# A two-helix minibinder on the helical surface of GrpE

The surface covered by the binder lay on GrpE, a nucleotide exchange factor, here from Verrucomicrobiota and possibly only one domain of the protein. It comprised several helices and their adjoining loops, with aliphatic side chains interspersed among polar and charged ones. All structures, contacts and outcomes described here came from computational prediction, and none was measured in the laboratory.

Target sequence: MNDPGMLQLLMAADHKQLAKFPDIPLERVVAEVQALKNAPATPPAPISPSAATGPTVESTDALGASIAALATNIWRAQTRMVDPKTGAPREETRRLYRHIEGALEALTGMGVRLSDWIDQPYDAGLPVKVLSFQPTPEVTRDTVIEAVRPAVFWQDRLLQVGEVIVGIPQTPSNTLP

Starting binder, 76 residues: SNNDDEEDLEKLIIYLMNYAILLLLYLEAIEIIKEIEESDDPNSPDNKKKKKRAKDLIEIIESYMKKVQKKIEKLQ

A model of the two together, with the target as the first chain:
């Protein structure tokens, strides 16, 4: 376990609150991976011709999709626990919100970043798909007014394009050349 | 309701944490495979066994992630 994000996530997990899955205990899977990572070294290898070349593991399809799904689900859970007007945690679920904070910190430790750009300016360079442009009286420039799902990055790779709704000004611009 | 929404959010948080731990283990198993393939002797008997075990663990982890994801979807 060399990844600080992995360690932080495990430390944030409340082992007494973790549900036991009927098929395999989660702690057994942790032990199996740790044992495999720490497998004993063979005797020092003889000096041999080096042929080290580029990596061959293709991790972007299934792993990337899983990271994006996790990040999106955490983002949706967070959205249910905050007041959209103030951004503050709702009182009804405040005692649960610390777990979402821990999950977001763990994502950051893994090198995962989420962005939804809600209430921020829109431009075509953003990694989002615009589902709709809606005339919106309250905006003075193209603005993301709603996000359906966040953009997800992992170690600066884009894993998931965000999906948003953009509000556009209803008053014509007087700007000229 | 008798705090049904709060109980569902508690379950959702537990499932999300389980999914996150499984995903981190997935990442570690992928890194083990990558380190073997970048090593000086990627096809040694010891490295072949280690790589196969890592691949088997990935399949087990994926199976559990699918089960947890289904539980998450039912709460949304």
């Amino acid at each position: 376990m060399n990844d600080p994000g992995m360690l932080q996530l495990l430390m944030a997990a409340d082992h007494k609150q973790l549900a036991k899955f009927p098929d395999i205990p989660l702690e057994r899977v942790v032990a199996e991976v740790q044992a495999l990572k720490n497998a004993p070294a063979t005797p020092p290898a003889p000096i041999s011709p080096s042929a080290a070349t580029g990596p061959t593991v293709e991790s972007t399809d299934a792993l990337g999709a899983s990271i994006a799904a996790l990040a999106t689900n955490i983002w949706r859970a967070q959205t249910r626990m905050v007041d959209p007007k103030t951004g503050a945690p709702r009182e009804e679920t405040r005692r649960l919100y610390r777990h979402i904070e821990g999950a977001l910190e763990a994502l950051t430790g893994m090198g995962v970043r989420l962005s939804d750009w809600i209430d921020q300016p829109y431009d075509a360079g953003l990694p989002v798909k615009v589902l709709s442009f809606q005339p919106t009286p309250e905006v003075t420039r193209d603005t993301v007014i709603e996000a359906v799902r966040p953009a997800v990055f992992w170690q600066d790779r884009l894993l998931q394009v965000g999906e948003v709704i953009v509000g556009i000004p209803q008053t014509p611009s007087n700007t000229l050349p | 309701s008798n705090n049904d929404d709060e109980e569902d959010l508690e379950k959702l948080i537990i499932y999300l944490m389980n999914y996150a731990i499984l995903l981190l283990l997935y990442l570690e198993a992928i890194e083990i495979i990558k380190e073997i393939e970048e090593s000086d002797d990627p096809n040694s008997p010891d490295n072949k066994k280690k790589k196969k075990r890592a691949k088997d663990l990935i399949e087990i982890i994926e199976s559990y992630m699918k089960k947890v994801q289904k539980k998450i979807e039912k709460l949304q």

A script chose the mutations, and each round was applied to and compared with the current lead. Mutated positions always refer to the binder. The starting design could not be placed reliably on the target.

## The binder's helices

Round 1 changed L to I at position 16 in helix 1 and K to R at position 71 in helix 2. The pair was predicted to be neutral and was not kept. Both exchanges conserved the character of the side chain, and the binding mode was too uncertain, before and after, for contacts to be assigned.

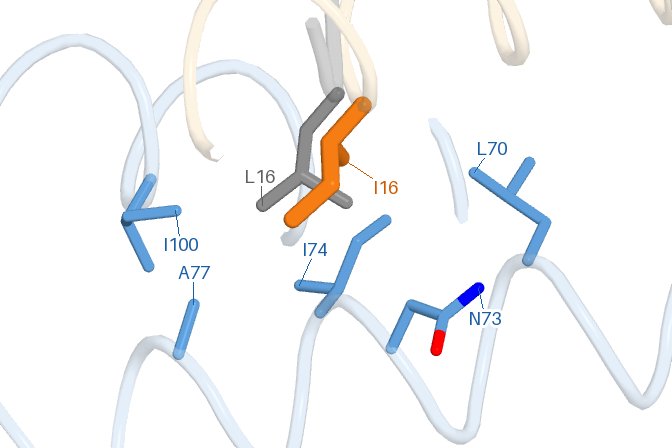
L to I at position 16 is shown with target L70, N73, I74, A77 and I100, with the old side chain in gray, the new one in orange and target residues in blue. These views use one predicted model apiece and draw its polar contacts as dashes; the text goes by what most predictions agree on, which may be fewer bonds.

Round 2 introduced L to P at position 23 in helix 1, L to N at position 75 in helix 2 and Q to N at the terminal position 76. The variant ranked lower and was discarded. Its placement remained uncertain, so contacts offered no explanation. Proline lacks a backbone amide hydrogen and may have disrupted helix 1, although its effect was not tested separately.

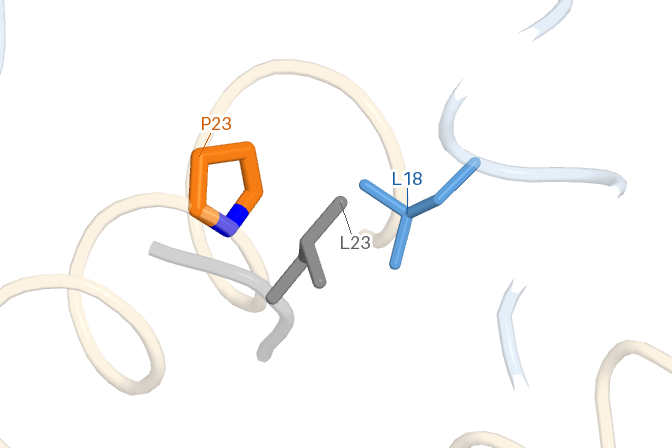
L to P at position 23 is shown near target L18, with the old binder superimposed on the new pose.

In round 3, helix 1 received N to Q at position 18 and Y to F at position 19. The ranking was essentially unchanged, and the starting design remained the current lead. Lengthening an amide side chain and removing a ring hydroxyl left the binding mode unresolved.

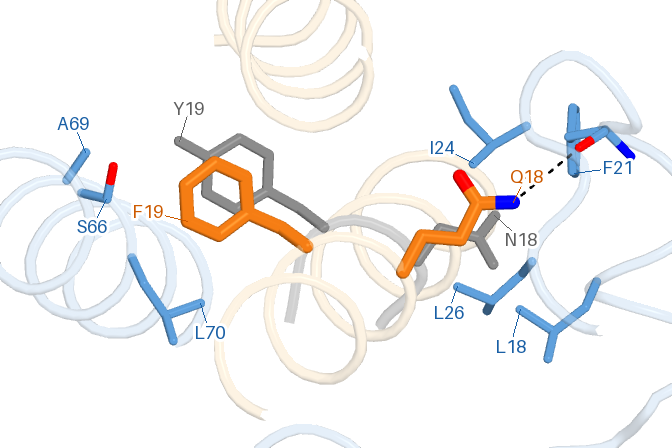
N to Q at position 18 and Y to F at position 19 are shown with target residues including F21, I24, L26 and L70.

Round 4 changed D to E at position 5 and L to I at position 27, both in helix 1. This variant came out ahead in the prediction and became the current lead. The binder now had a defined placement, in which its I27 rested against target L63 and its E5 grazed target R80. A branched hydrocarbon suited the leucine, and the longer acid may have reached the arginine more easily, but the gain could not be divided between them.

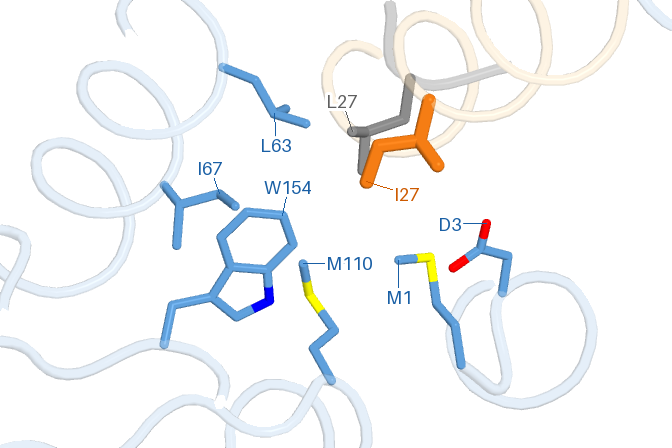
L to I at position 27 is shown with target residues including L63, I67 and M110.

## The target helix from V29 to L36

Round 5 made L to A at position 25 and I to V at position 33, both in helix 1. Predicted binding was much stronger, and both were carried forward. Binder L25 had pressed against target V29, V30 and V33, which alanine met only lightly. Binder I33 had contacted target V57, whereas valine had no consistent partner. Elsewhere, binder M65 gained contact with target S66. Since both mutated positions lost contact, one possible reading was that smaller side chains relieved crowding and let the helices seat better.

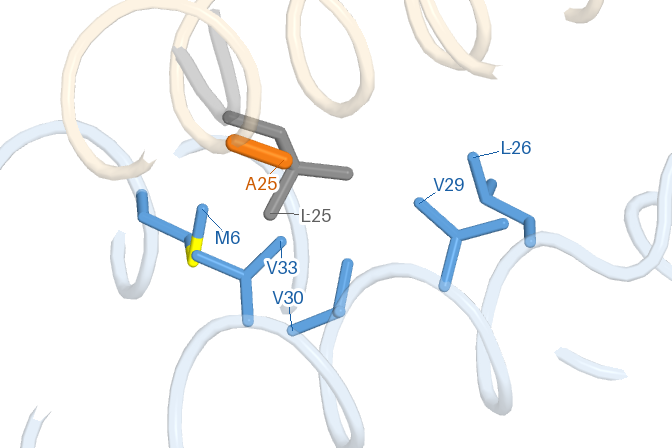
L to A at position 25 is shown with target M6, L26, V29, V30 and V33.

Round 6 combined E to D at position 31 in helix 1 with A to S at position 54 in helix 2. The result was far inferior by the score and was rejected. Neither acid at position 31 engaged the target consistently, and serine skimmed target L36 just as alanine had. Binder E28 and V68 even gained contacts with target V33 and I24, respectively, so the contacts did not account for the decline. Both new residues are poorer helix formers than those they replaced, which may have mattered.

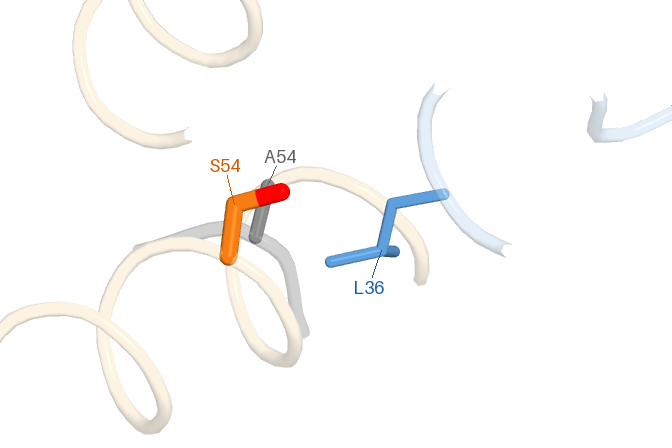
A to S at position 54 is shown beside target L36.

## The contact face of helix 1

Round 7 changed E to Y at position 6 and I to Q at position 14. The pair was predicted to be strongly deleterious and was dropped. Binder E6 had formed a salt bridge with target R95 and touched L96, while tyrosine lay against target T93 and L96 without that charge pairing. Glutamine at position 14 met target Q17, as isoleucine had. The binder also shifted, and its M17, N18 and L24 lost contact with target L9, L26 and M6, respectively. The bulky ring or the added polarity may have unsettled the whole helix face.

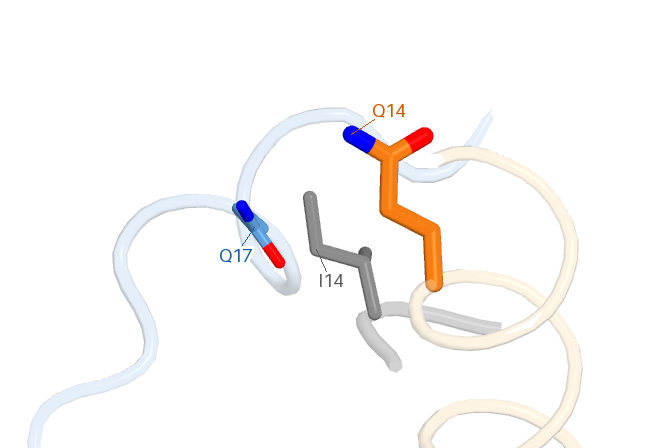
I to Q at position 14 is shown beside target Q17.

Round 8 changed I to T at position 13 and L to M at position 24. The variant ranked higher and replaced the current lead. Threonine kept the contact with target H99 but gave up the one with L96. Methionine retained target M6 and also reached M110, plausibly because its flexible, unbranched chain could span the two. Binder E28 gained contact with target V33 and a salt bridge with K37. The gain came despite the loss of the salt bridge between binder E6 and target R95, which was therefore apparently dispensable, and of contacts from binder L9 and M65.

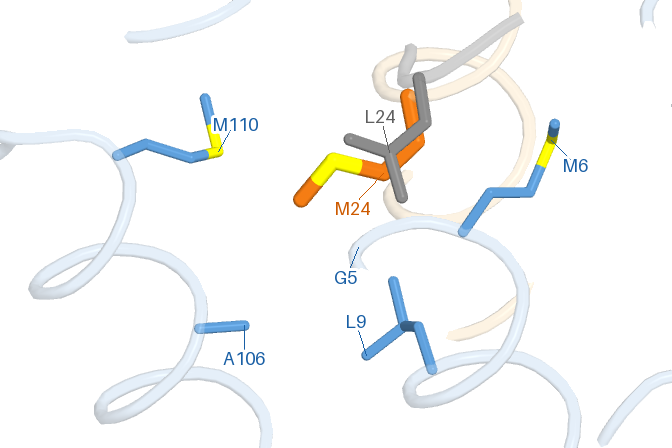
L to M at position 24 is shown with target G5, M6, L9, A106 and M110.

## The target segment from F21 to T42

Round 9 paired N to Q at position 18 in helix 1 with L to F at position 57 in helix 2. It came out behind in the prediction, and neither mutation was kept. Glutamine stayed against target L26 and exchanged packing with F21 for a hydrogen bond to that residue's backbone. Phenylalanine added target V29 and L36 to the leucine's contacts with E32 and V33. However, binder K50 lost L36 and binder I61 lost V29, suggesting that the ring took over surface from its neighbours. A new contact between binder M24 and target L7 did not rescue the design.

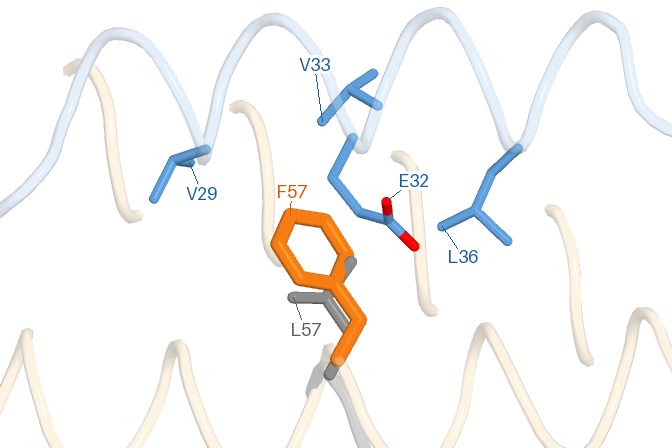
L to F at position 57 is shown with target V29, E32, V33 and L36.

In round 10, helix 2 received N to G at position 47 and Q to R at position 69. Predicted binding was much weaker, so the current lead stood. Binder N47 had made hydrogen bonds with target T42, including its backbone, whereas glycine only brushed A41. Position 69 traded a marginal contact with target N73 for an equally marginal one with S66, and binder D40 gained contact with target A45. Glycine may have been costly both by removing the amide and by loosening the helix, though the arginine could have contributed.

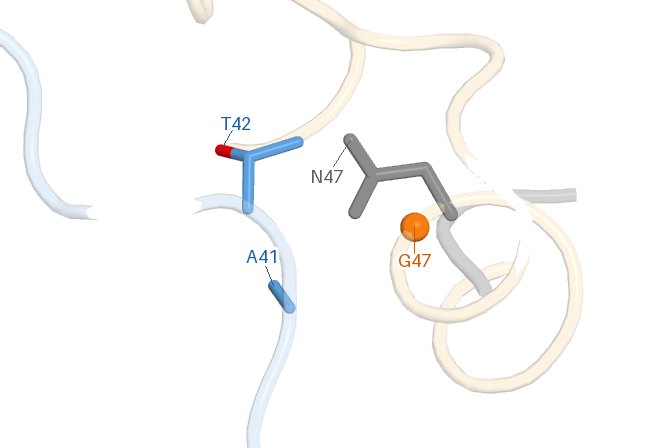
N to G at position 47 is shown with target A41 and T42.

## The centre and rim of the interface

Round 11 changed M to Q at position 17 and I to M at position 30, both in helix 1. The variant ranked far lower and was discarded. Binder M17 had lain against target H99, and I30 had lightly touched target L63; afterwards, the binder could no longer be placed reliably. A polar amide in the middle of a largely nonpolar face was a plausible cause, but it was not tested alone.

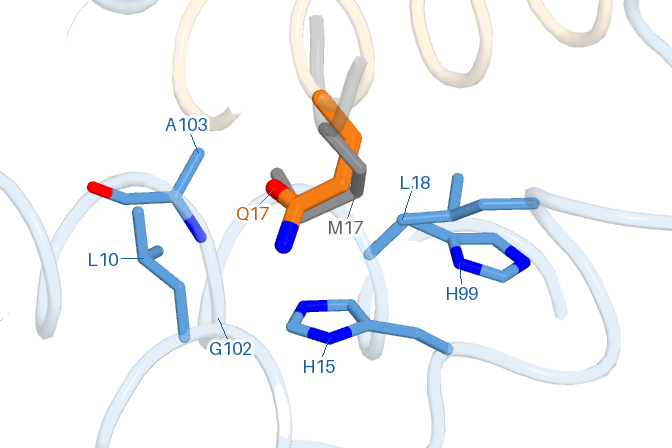
M to Q at position 17 is shown with target residues including L10, L18, H99 and A103.

Round 12 made a single mutation, E to K at position 31 in helix 1. It was predicted to be beneficial and was adopted. Neither side chain held a persistent contact with the target. Elsewhere, binder E5 formed a salt bridge with target R80, binder D40 met target A45, and binder S44 made a hydrogen bond to target T42. The effect thus appeared indirect. Reversing the charge may have eased repulsion from nearby target E58 or within the acid-rich binder, which would also fit the poor result with aspartate in round 6.

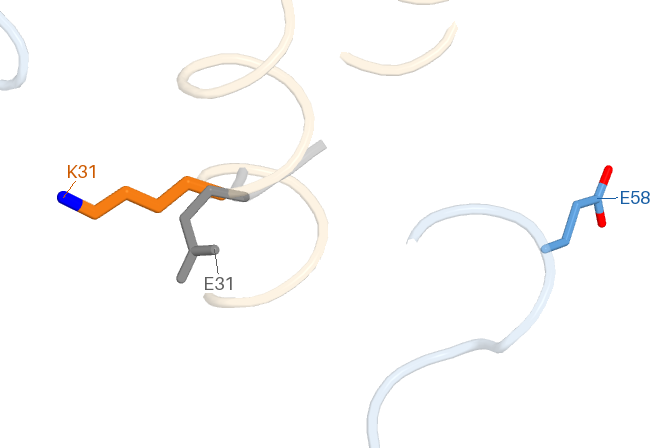
E to K at position 31 is shown near target E58.

Round 13 tested K to R at position 71 alone. Predicted binding was about the same, and the mutation was set aside. Arginine preserved the salt bridge with target D23 but not the lysine's contact with F21, and binder I21 lost contact with target M11. Either positive side chain appeared adequate opposite the aspartate.

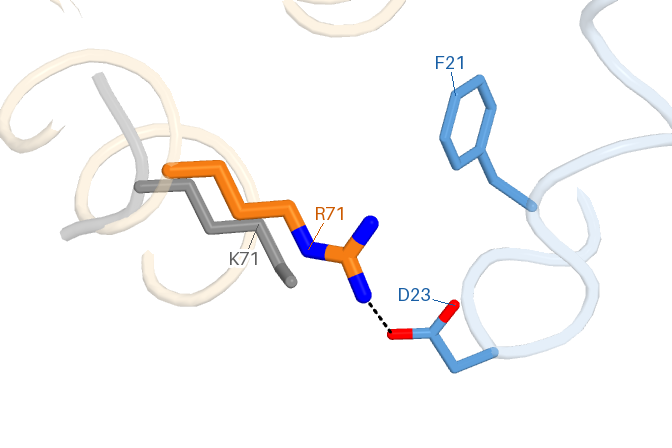
K to R at position 71 is shown with target F21 and D23.

Round 14 changed D to N at position 46 and L to V at position 57, both in helix 2. The variant came out level with the current lead and was not kept. Position 46 lost its contact with target P40, while valine retained target E32 and V33 but fell short of L36. Binder L22 lost target I24 and V29, and binder N47 lost its hydrogen bond to the T42 backbone. These contacts seemed individually nonessential, and position 57 apparently tolerated a smaller aliphatic residue.

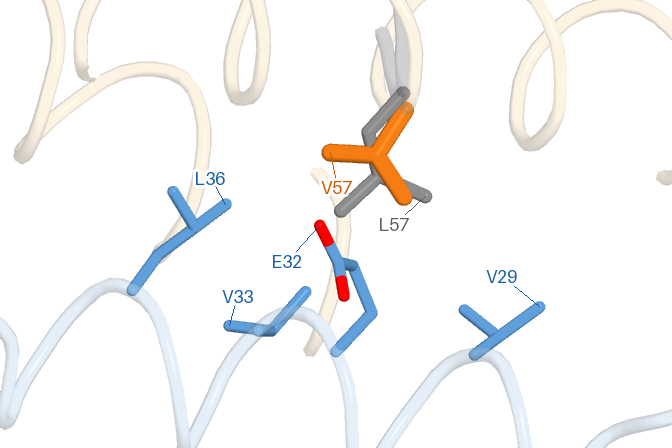
L to V at position 57 is shown with target V29, E32, V33 and L36.

Round 15 combined L to I at position 16, N to Q at position 18 and K to R at position 71. The design was superior by the score and became the current lead. Isoleucine kept target N73 and I74 and added I100. Glutamine kept target L26 and moved from F21 to I24, while arginine again held the D23 salt bridge without touching F21. Binder T13, I21 and M24 gained target I100, L9 and G5, respectively, although I21 lost M11. Binder E6 also drew away from the like-charged target E92.

All three mutations had appeared earlier without a gain, including in rounds 1 and 3, when the binder lacked a defined placement. Because arginine alone had been neutral, the benefit probably arose from the helix 1 mutations or from the combination.

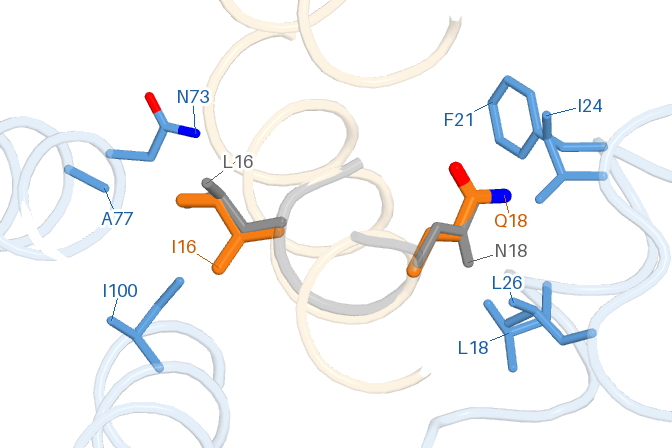
L to I at position 16 and N to Q at position 18 are shown with target residues including F21, I24, L26, N73 and I100.

Round 16 changed D to H at loop positions 40 and 41, and R to K at position 53 in helix 2. The set was predicted to be neutral and was not retained. Binder D40 had contacted target A45 and formed a hydrogen bond with S48, and D41 had grazed target T42; neither histidine found a regular partner. Lysine stayed against target L36 but lost the arginine's salt bridge with E32, and binder L22 lost target V29. These polar rim contacts apparently contributed little.

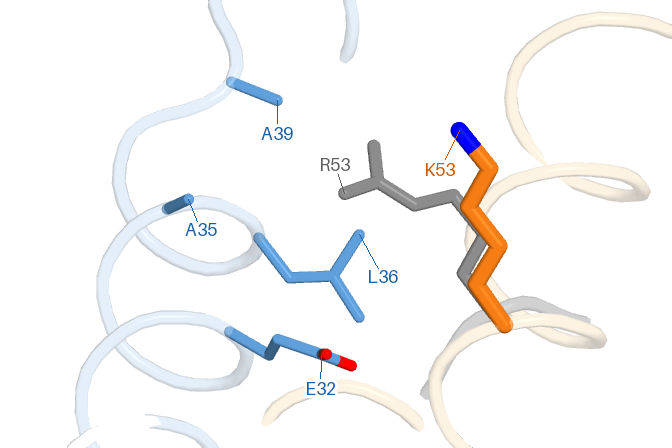
R to K at position 53 is shown with target E32, A35, L36 and A39.

## The interface as a whole

The best design overall was that of round 15, which carried the mutations from rounds 4, 5, 8, 12 and 15. It ranked far higher than the starting design, and its interface was predicted with confidence.

Final binder: SNNDEEEDLEKLTIYIMQYAILLMAYIEAIKIVKEIEESDDPNSPDNKKKKKRAKDLIEIIESYMKKVQKRIEKLQ

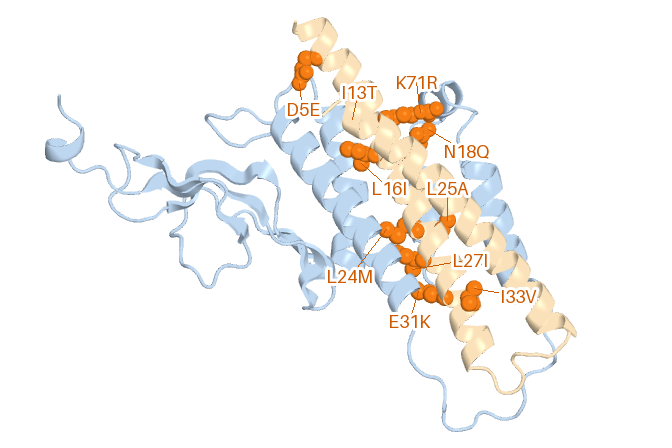
The final complex is shown with the target in pale blue, the binder in pale orange and the side chains that differ from the start as orange spheres.

The predictions favored a largely nonpolar face on binder helix 1. Binder T13, I16 and M17 together covered target I74, L96, H99 and I100. Binder I21 met target L9, L10 and L26, while binder Y19, A20 and L23 gathered around target L70. A flexible methionine at position 24 spanned target M6 and M110, and a branched isoleucine at position 27 met target L63 and M110. Glutamine suited position 18, beside target I24 and L26. Smaller side chains were favored at positions 25 and 33, though they were tested only together.

On helix 2, the predictions accepted leucine or valine at position 57 against target E32 and V33, with binder I61 and Y64 covering target V29. Complementary charges bordered the interface: acids at binder positions 5, 10 and 28 paired with target R80, R95 and K37, and bases at positions 67 and 71 paired with target D23. Lysine was favored over glutamate at position 31 even without a direct contact.

The predictions disfavored designs with proline at position 23 or glycine at position 47, glutamine at position 14 or 17, an aromatic ring at position 6 or 57, or aspartate at position 31 with serine at position 54. Each of these was tested alongside another mutation, so they were cautions and not isolated effects. Overall, the predictions favored intact helices, well-fitting nonpolar side chains and compatible charge over simply adding contacts.